Substitutions in a nanobody against odorant-binding protein 5

The target is odorant-binding protein 5 from Osmia: MAVAINAEPDDVYLDLMKDQLIHCAKKNGLTEKTPKEIFYNELERGEEKASCLVECTMKLRSFIKDSKINLDNVQEFLKIVHADEPDLLKQKQKTAVDCFDKVKDIDGCKMAFSYVKCFMEN

The starting binder is a nanobody, numbered sequentially along its chain: QVQLQESGGGLVQAGGSLRLSCAVSGSSSYYLTMGWYRQAPGKQREFVASIKQFGTTNYRDSVKGRFTISRDNAKNTVYLQMNSLKPEDTAVYYCNALRKRRRGGPGPENYWGQGTQVTVSS

Folding the sequences together gives this model.
Amino acid sequence: MAVAINAEPDDVYLDLMKDQLIHCAKKNGLTEKTPKEIFYNELERGEEKASCLVECTMKLRSFIKDSKINLDNVQEFLKIVHADEPDLLKQKQKTAVDCFDKVKDIDGCKMAFSYVKCFMEN
Amino acid sequence: QVQLQESGGGLVQAGGSLRLSCAVSGSSSYYLTMGWYRQAPGKQREFVASIKQFGTTNYRDSVKGRFTISRDNAKNTVYLQMNSLKPEDTAVYYCNALRKRRRGGPGPENYWGQGTQVTVSS
């Protein structure tokens, strides 16, 4: 997988999930925007409005199974994205586990948003 | 090459209010944890407030309830609303940005503005 040098990791994640973001955003009438615009515009509108877009996207990526974060699938995705940067991979894998622990008593759209917020902020 | 420009400082009487602004260029604020620090004459620079990309805030205990940090990611601008100002708040206020490690790039980077003077008279 070719990724530009000095690319922001969050932008790489959003680009790789673009089809799911666009699909989930169509439920809210957002059909002419880039994945970054979709994600960040909904985030600016607030957690309540963004949370179910995030859950929908994660379900389509199989990052949520049985109303819980599917940590194995998240970790496999991270291995693909960061295959050529082992130190960054280790950091992101640790963050994914730490954030999983923080949301284990939450569910639904709130869980999905809290997980992504935790992961992207850390 | 993140560049930060503070504005909004000045002279104000105790009990008054000021709003500081920090304009960010050279990077999208979506990639940055933003913060405010201050330094009074003869003292070390001290943390005042921070806000992460998704809005998680942290405050120095002595300013909690009086100061509010906020960000407008569309304008690439961070604000510090300072209410109920006290003479001990007198300092040069510095905007700070922390950029996460980028793919293939250096480790996390701190950037600082030039500072804006806040003087609170008794």
């Amino acid at each position: 997988m070719a990724v530009a040098i000095n690319a922001e990791p969050d932008d790489v994640y959003l680009d790789l999930m673009k089809d799911q973001l666009i699909h989930c955003a169509k439920k809210n009438g957002l059909t002419e925007k880039t994945p970054k615009e979709i994600f960040y515009n909904e985030l600016e509108r607030g957690e309540e409005k963004a949370s179910c877009l995030v859950e929908c996207t994660m379900k389509l990526r199989s990052f949520i199974k049985d109303s819980k974060i599917n940590l194995d699938n998240v970790q496999e995705f991270l291995k693909i994205v960061h295959a050529d940067e082992p130190d960054l991979l280790k950091q992101k894998q640790k963050t994914a586990v730490d954030c999983f622990d923080k949301v284990k008593d939450i569910d639904g759209c709130k869980m999905a948003f809290s997980y992504v917020k935790c992961f992207m902020e850390n | 090459q993140v560049q930060l420009q503070e504005s909004g400082g000045g002279l104000v009487q105790a009990g008054g209010s000021l709003r500081l602004s920090c304009a960010v260029s050279g990077s999208s604020s979506y990639y940055l944890t933003m913060g405010w620090y201050r330094q009074a004459p003869g003292k070390q620079r001290e943390f005042v407030a921070s806000i992460k990309q998704f809005g998680t805030t942290n405050y120095r205990d002595s300013v909690k309830g009086r100061f509010t940090i906020s960000r407008d990611n569309a304008k690439n601008t961070v604000y510090l609303q300072m209410n109920s100002l006290k003479p001990e708040d007198t300092a040069v206020y510095y905007c700070n940005a922390l950029r996460k490690r980028r793919r293939g790039g250096p480790g996390p980077e701190n950037y600082w503005g030039q500072g804006t003077q806040v003087t609170v008279s008794s």

All structures and outcomes here come from prediction rather than measurement.

Q: The first trial makes T56V/G104Y in the binder. T56, in CDR2, hydrogen-bonds to target E121, and the backbone of G104, in CDR3, to target E85. What happens?

A: Computed binding goes down sharply, and no reliable pose emerges. Valine lacks threonine's hydroxyl and tyrosine adds bulk, so either could be responsible. The starting design remains the baseline.

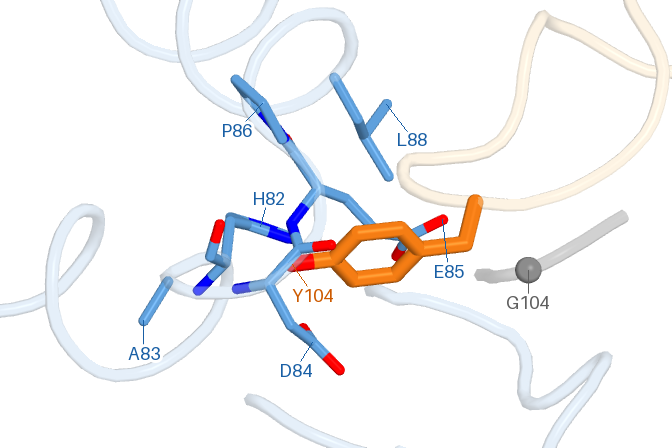
G104Y is overlaid on the earlier pose near target E85 and L88, with the old residue gray, the new orange and the target blue. In every panel, a dashed line is a polar contact in that particular model; the description keeps to bonds found in a majority of the models.

Q: Binder F54, in CDR2, rests against target L43, K117, M120 and E121. What does F54L do?

A: Computed binding holds level, and the baseline stays. Leucine loses target L43 but keeps the rest, including a backbone hydrogen bond to E121, so the ring seems dispensable.

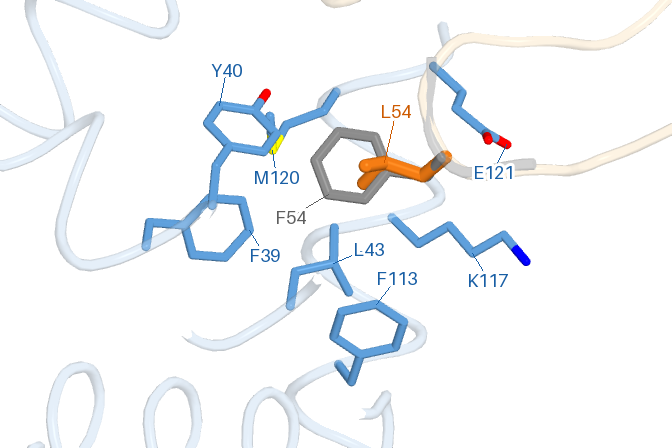
F54L is shown among target L43, K117, M120 and E121.

Q: The backbone of binder G55, in CDR2, hydrogen-bonds to target E121, while binder K100, in CDR3, forms a salt bridge with target D10. How does G55S/K100R fare?

A: Computed binding is about the same, and neither substitution is kept. Serine only grazes target E121, while arginine preserves lysine's charge and contacts.

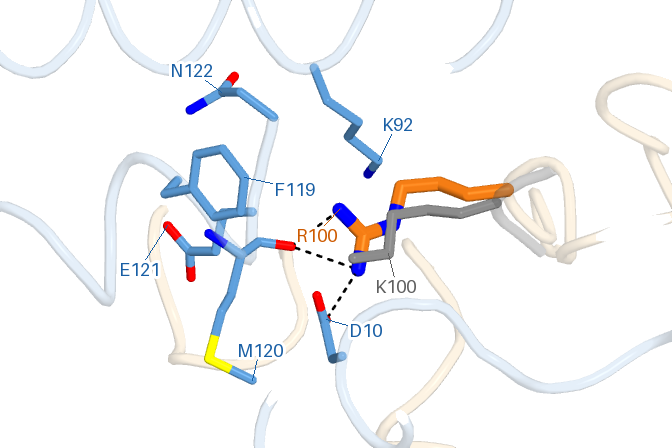
K100R is shown with target D10, K92 and M120.

Q: What if T56Y alone replaces the threonine that bonds to target E121?

A: Computed binding goes far down, with no dependable pose. A large ring probably cannot place its hydroxyl where the short side chain did.

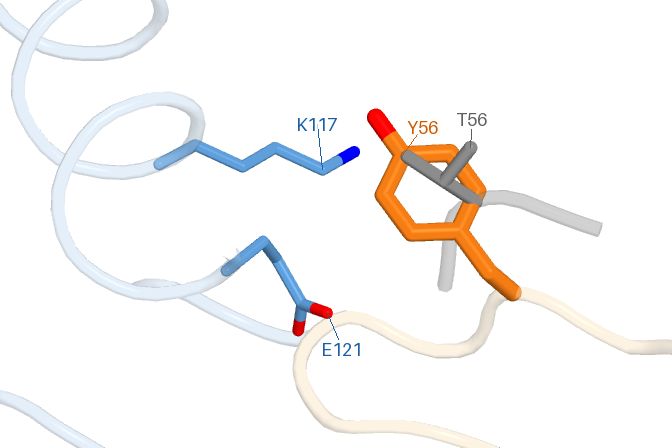
T56Y is shown beside target K117 and E121.

Q: Binder G55 meets target E121 through its backbone. What follows from G55E?

A: Computed binding goes down. The backbone bond survives, but binder F54 loses target L43. An acid so near target E121 may be repelled.

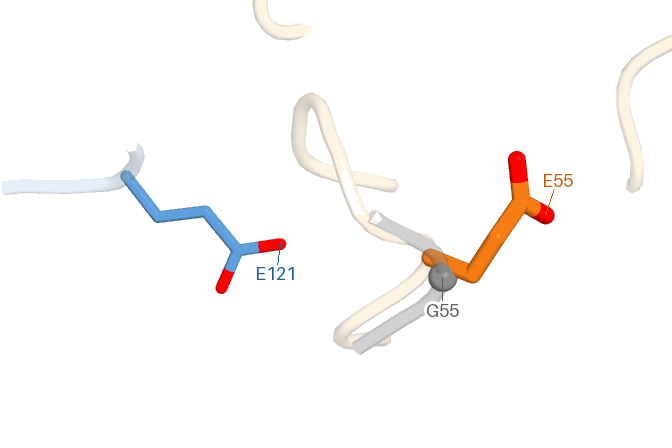
G55E is shown beside target E121.

Q: F54L/G104M changes the ring lying against target M120 and the glycine bonded to target E85. Which way does it go?

A: Computed binding goes up, and this becomes the baseline. Binder L54 sits as it did earlier, while M104 keeps the backbone bond and adds packing against target I5 and E85. Since F54L alone was neutral, methionine's flexible, nonpolar chain probably makes the difference.

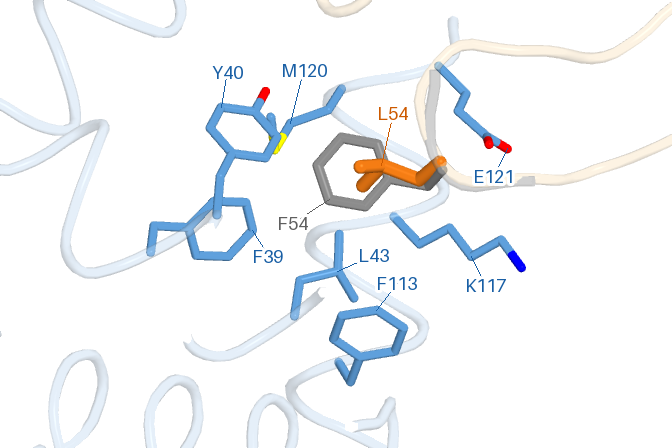
F54L is shown with target L43, K117 and M120.

Q: Binder K52, in CDR2, lies against target E121 and hydrogen-bonds to target N122. What does K52E bring?

A: Computed binding goes down steeply, and the binder cannot be placed with confidence. The likely cause is a negative charge facing the target's acidic chain end.

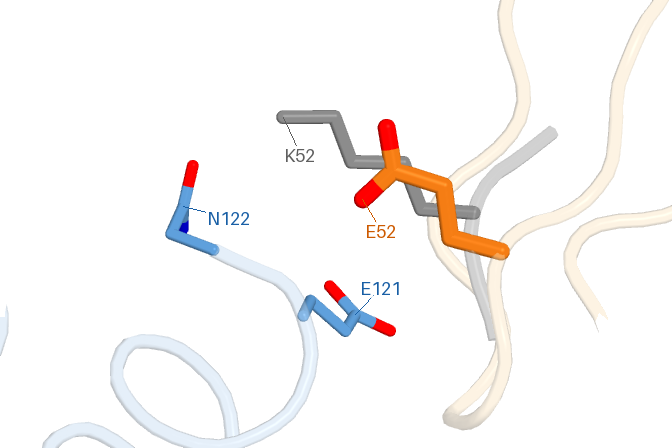
K52E is shown with target E121 and N122.

Q: Binder Y30, in CDR1, touches target Y40 and hydrogen-bonds to target E44, while binder R99, in CDR3, forms a salt bridge with target E8. What about Y30F/R99F?

A: Computed binding goes down, and the pose shifts. Binder F30 still touches target Y40, but F99 finds no stable partner. The lost salt bridge is a plausible cause, though this trial cannot separate the substitutions.

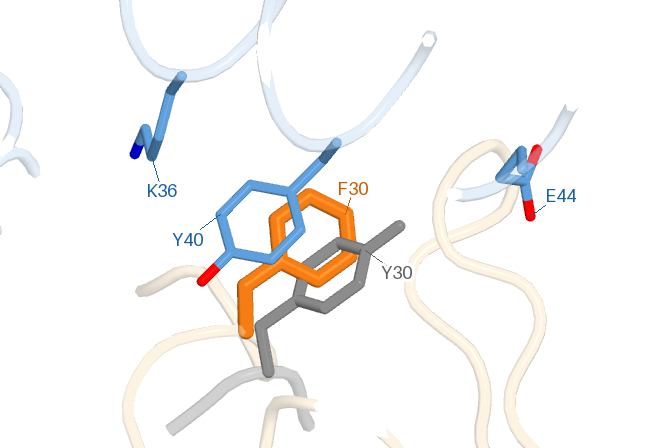
Y30F is shown with target K36, Y40 and E44.

Q: Y30V/K52H alters the ring on target Y40 and the lysine on target E121. What is the result?

A: Computed binding goes a long way down, leaving no trustworthy pose. Valine has less reach and histidine is mostly uncharged, and either may matter.

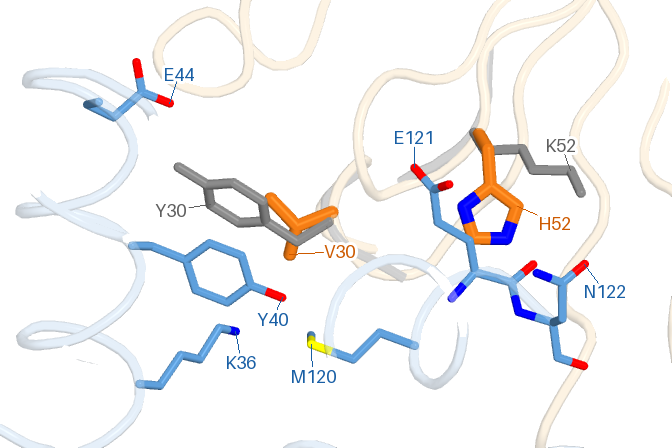
Y30V/K52H is overlaid on the earlier pose near target Y40, E44, E121 and N122.

Q: Binder Y30 bonds to target E44, and binder T56 to target E121. How does Y30K/T56S compare?

A: Computed binding goes down. Binder K30 touches target Y40 and forms a salt bridge with target E44, and S56 keeps threonine's bonds. However, binder Y31 loses target E8 and D11, which may outweigh the new charge pair.

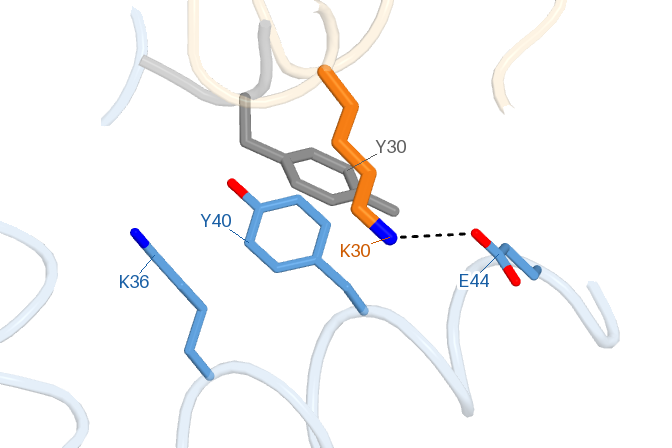
Y30K is shown with target Y40 and E44.

Q: Y30F/G105A changes the tyrosine on target Y40 and E44, and a CDR3 glycine that brushes target N6. What happens?

A: Computed binding goes up, and both substitutions join the baseline. Binder F30 packs against target Y40 and E44, while A105 still only brushes target N6. Binder L54 gains target L43, and binder framework residue N73 gains target E44, suggesting a closer fit along that helix.

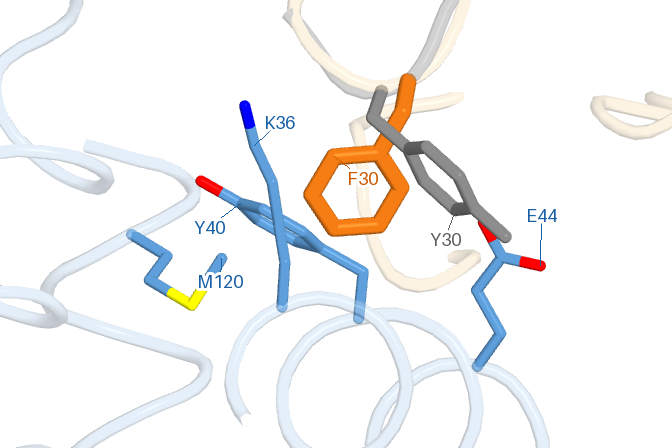
Y30F is shown with target Y40, E44 and M120.

Q: Binder T56 bonds to target E121 through both backbone and side chain, and binder R102, in CDR3, lies along target N6, A7 and E8. Where does T56N/R102S lead?

A: Computed binding goes down heavily, with no pose reliable enough to read contacts from. Asparagine may fail to reproduce the geometry of threonine's hydroxyl, and serine is much shorter than arginine. Either substitution could be the cause, or both.

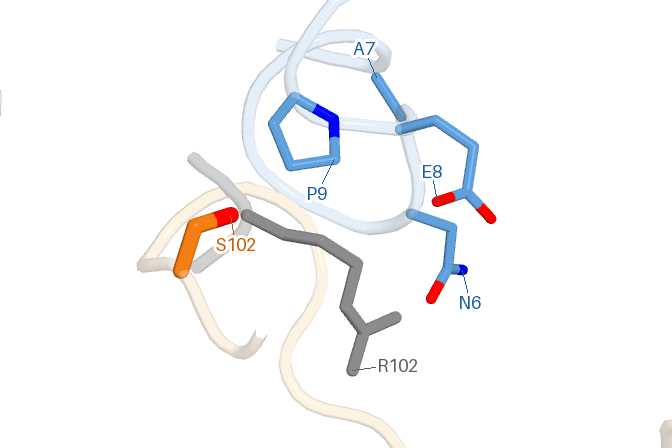
R102S is shown with target N6, A7, E8 and P9.

Q: With binder F30 against target Y40 and E44, what does F30Y alone do?

A: Computed binding goes down, so phenylalanine itself contributes. Tyrosine hydrogen-bonds to target E44, but binder L54 and N73 lose their packing on target L43 and E44, respectively. The hydroxyl may hold that helix away, costing more than its bond returns.

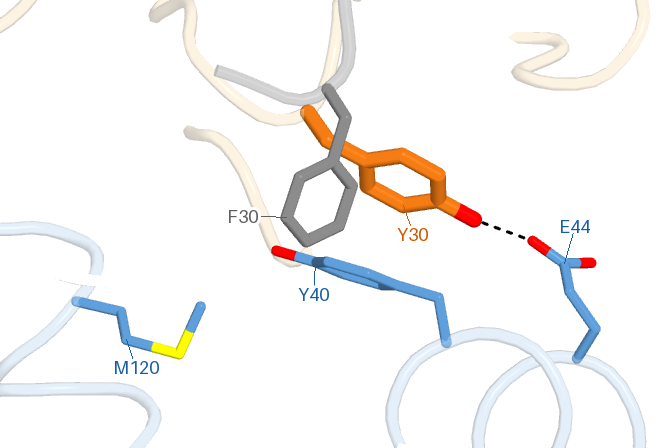
F30Y is shown with target Y40, E44 and M120.

Q: Binder L54 sits among target L43, K117, M120 and E121, and binder R101, in CDR3, leans on target L88. What comes of L54F/R101V?

A: Computed binding goes down by a wide margin. Phenylalanine makes the same contacts as leucine, but valine hardly reaches target P9 and L88, and binder R103 loses its salt bridge to target D84. A short, branched side chain may support this loop poorly, although the two effects are mixed here.

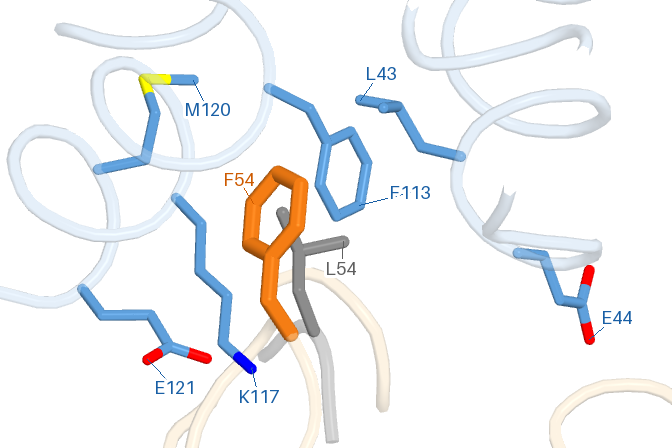
L54F is shown with target L43, K117, M120 and E121.

Q: And what if L54F is made by itself, replacing the leucine that touches those same target residues?

A: Computed binding goes down, though less severely, which suggests that R101V adds to the loss in the pair. The contacts are unchanged and do not explain the drop. The two residues were about equal in the starting design, so the preference for leucine appears to depend on the rest of the binder.

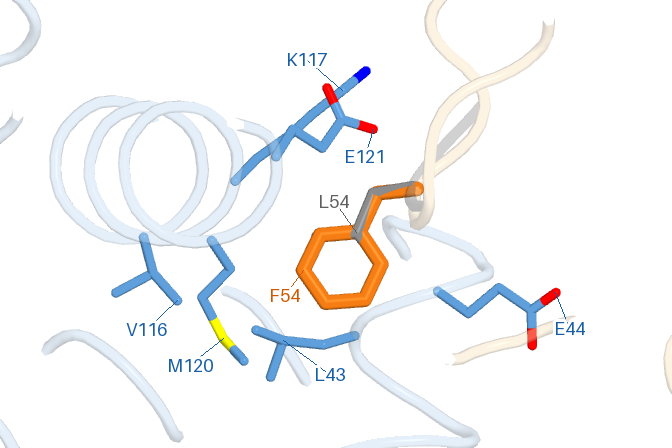
L54F is shown among target L43, V116, K117, M120 and E121.

Q: Binder R102 stretches along target N6, A7 and E8. How does R102Q turn out?

A: Computed binding goes up, and the substitution enters the baseline. The pose shifts, with Q102 now resting against target D10 and Y13, bonding to D10 through its backbone and hydrogen-bonding to target K92. Neutral glutamine can probably settle beside that lysine, where arginine would be repelled. In CDR1, binder S28 gains target Y40 and binder F30 trades target E44 for F39, while in CDR2 binder K52 gives up its bond to target N122.

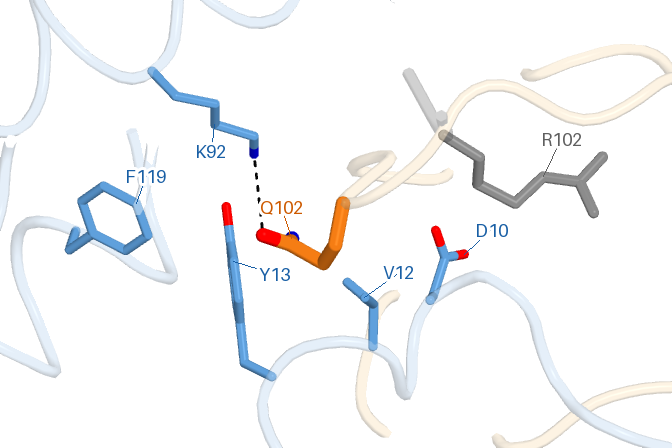
R102Q is shown with the old binder overlaid on the new pose, near target D10, Y13 and K92.

Q: Binder Y31, in CDR1, now contacts target D10, D11, F39, Y40 and M120, with hydrogen bonds to D11 and the backbone of D10. What is the effect of Y31I?

A: Computed binding goes down drastically, and no credible pose remains. Isoleucine has neither the broad ring nor the hydroxyl, so it probably cannot serve both the nonpolar patch and the acidic loop beside it.

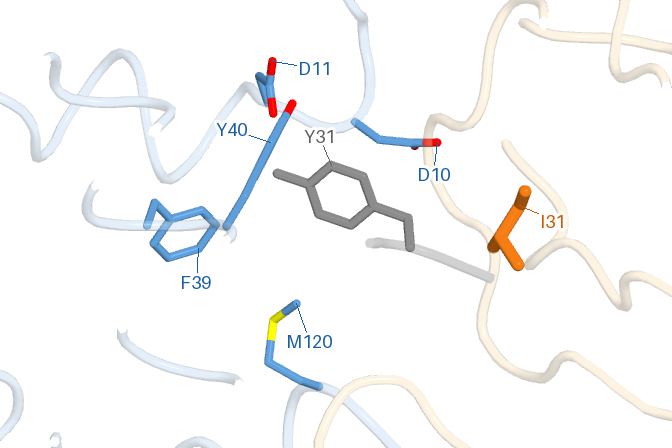
Y31I is overlaid on the earlier pose among target D10, D11, F39, Y40 and M120.

The best design overall carries Y30F/F54L/R102Q/G104M/G105A. Its computed binding is far above that of the start, and its interface is predicted with confidence.

Its sequence is: QVQLQESGGGLVQAGGSLRLSCAVSGSSSFYLTMGWYRQAPGKQREFVASIKQLGTTNYRDSVKGRFTISRDNAKNTVYLQMNSLKPEDTAVYYCNALRKRQRMAPGPENYWGQGTQVTVSS

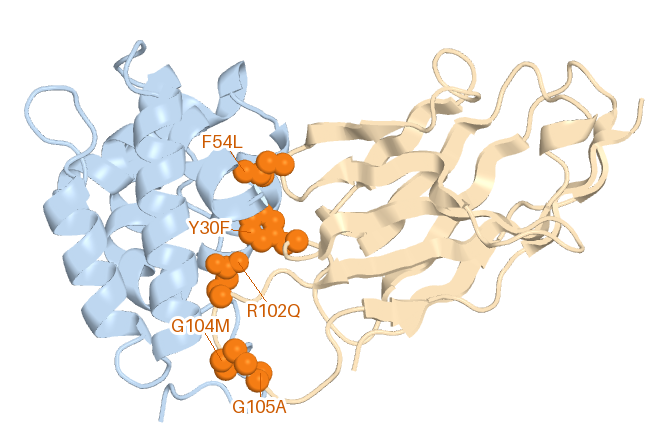
The whole final complex is shown with the target pale blue, the binder pale orange and the side chains that differ from the start as orange spheres.

Against this target, the predictions favor two aromatic residues in CDR1. Phenylalanine at binder position 30 covers target F39, Y40 and M120, and tyrosine at 31 links that patch to target D10 and D11. In CDR2 they favor a close grip on target E121, with lysine at 52, a small residue at 55 and threonine at 56, while leucine at 54 lies against target L43, K117 and M120.

In CDR3 they favor neutral, polar glutamine at 102, beside target K92, and flexible, nonpolar methionine at 104, against target E85 and L88. Binder R99 pairs with target D10, and binder R103 with target D84 and E85, though neither arginine is tested alone.

The predictions disfavor acids at binder positions 52 and 55, a bulky ring at 56, isoleucine at 31 and, in the later baseline, a return to tyrosine at 30 or phenylalanine at 54. Phenylalanine at 99 and valine at 101 also look worth avoiding, although that evidence comes from paired substitutions.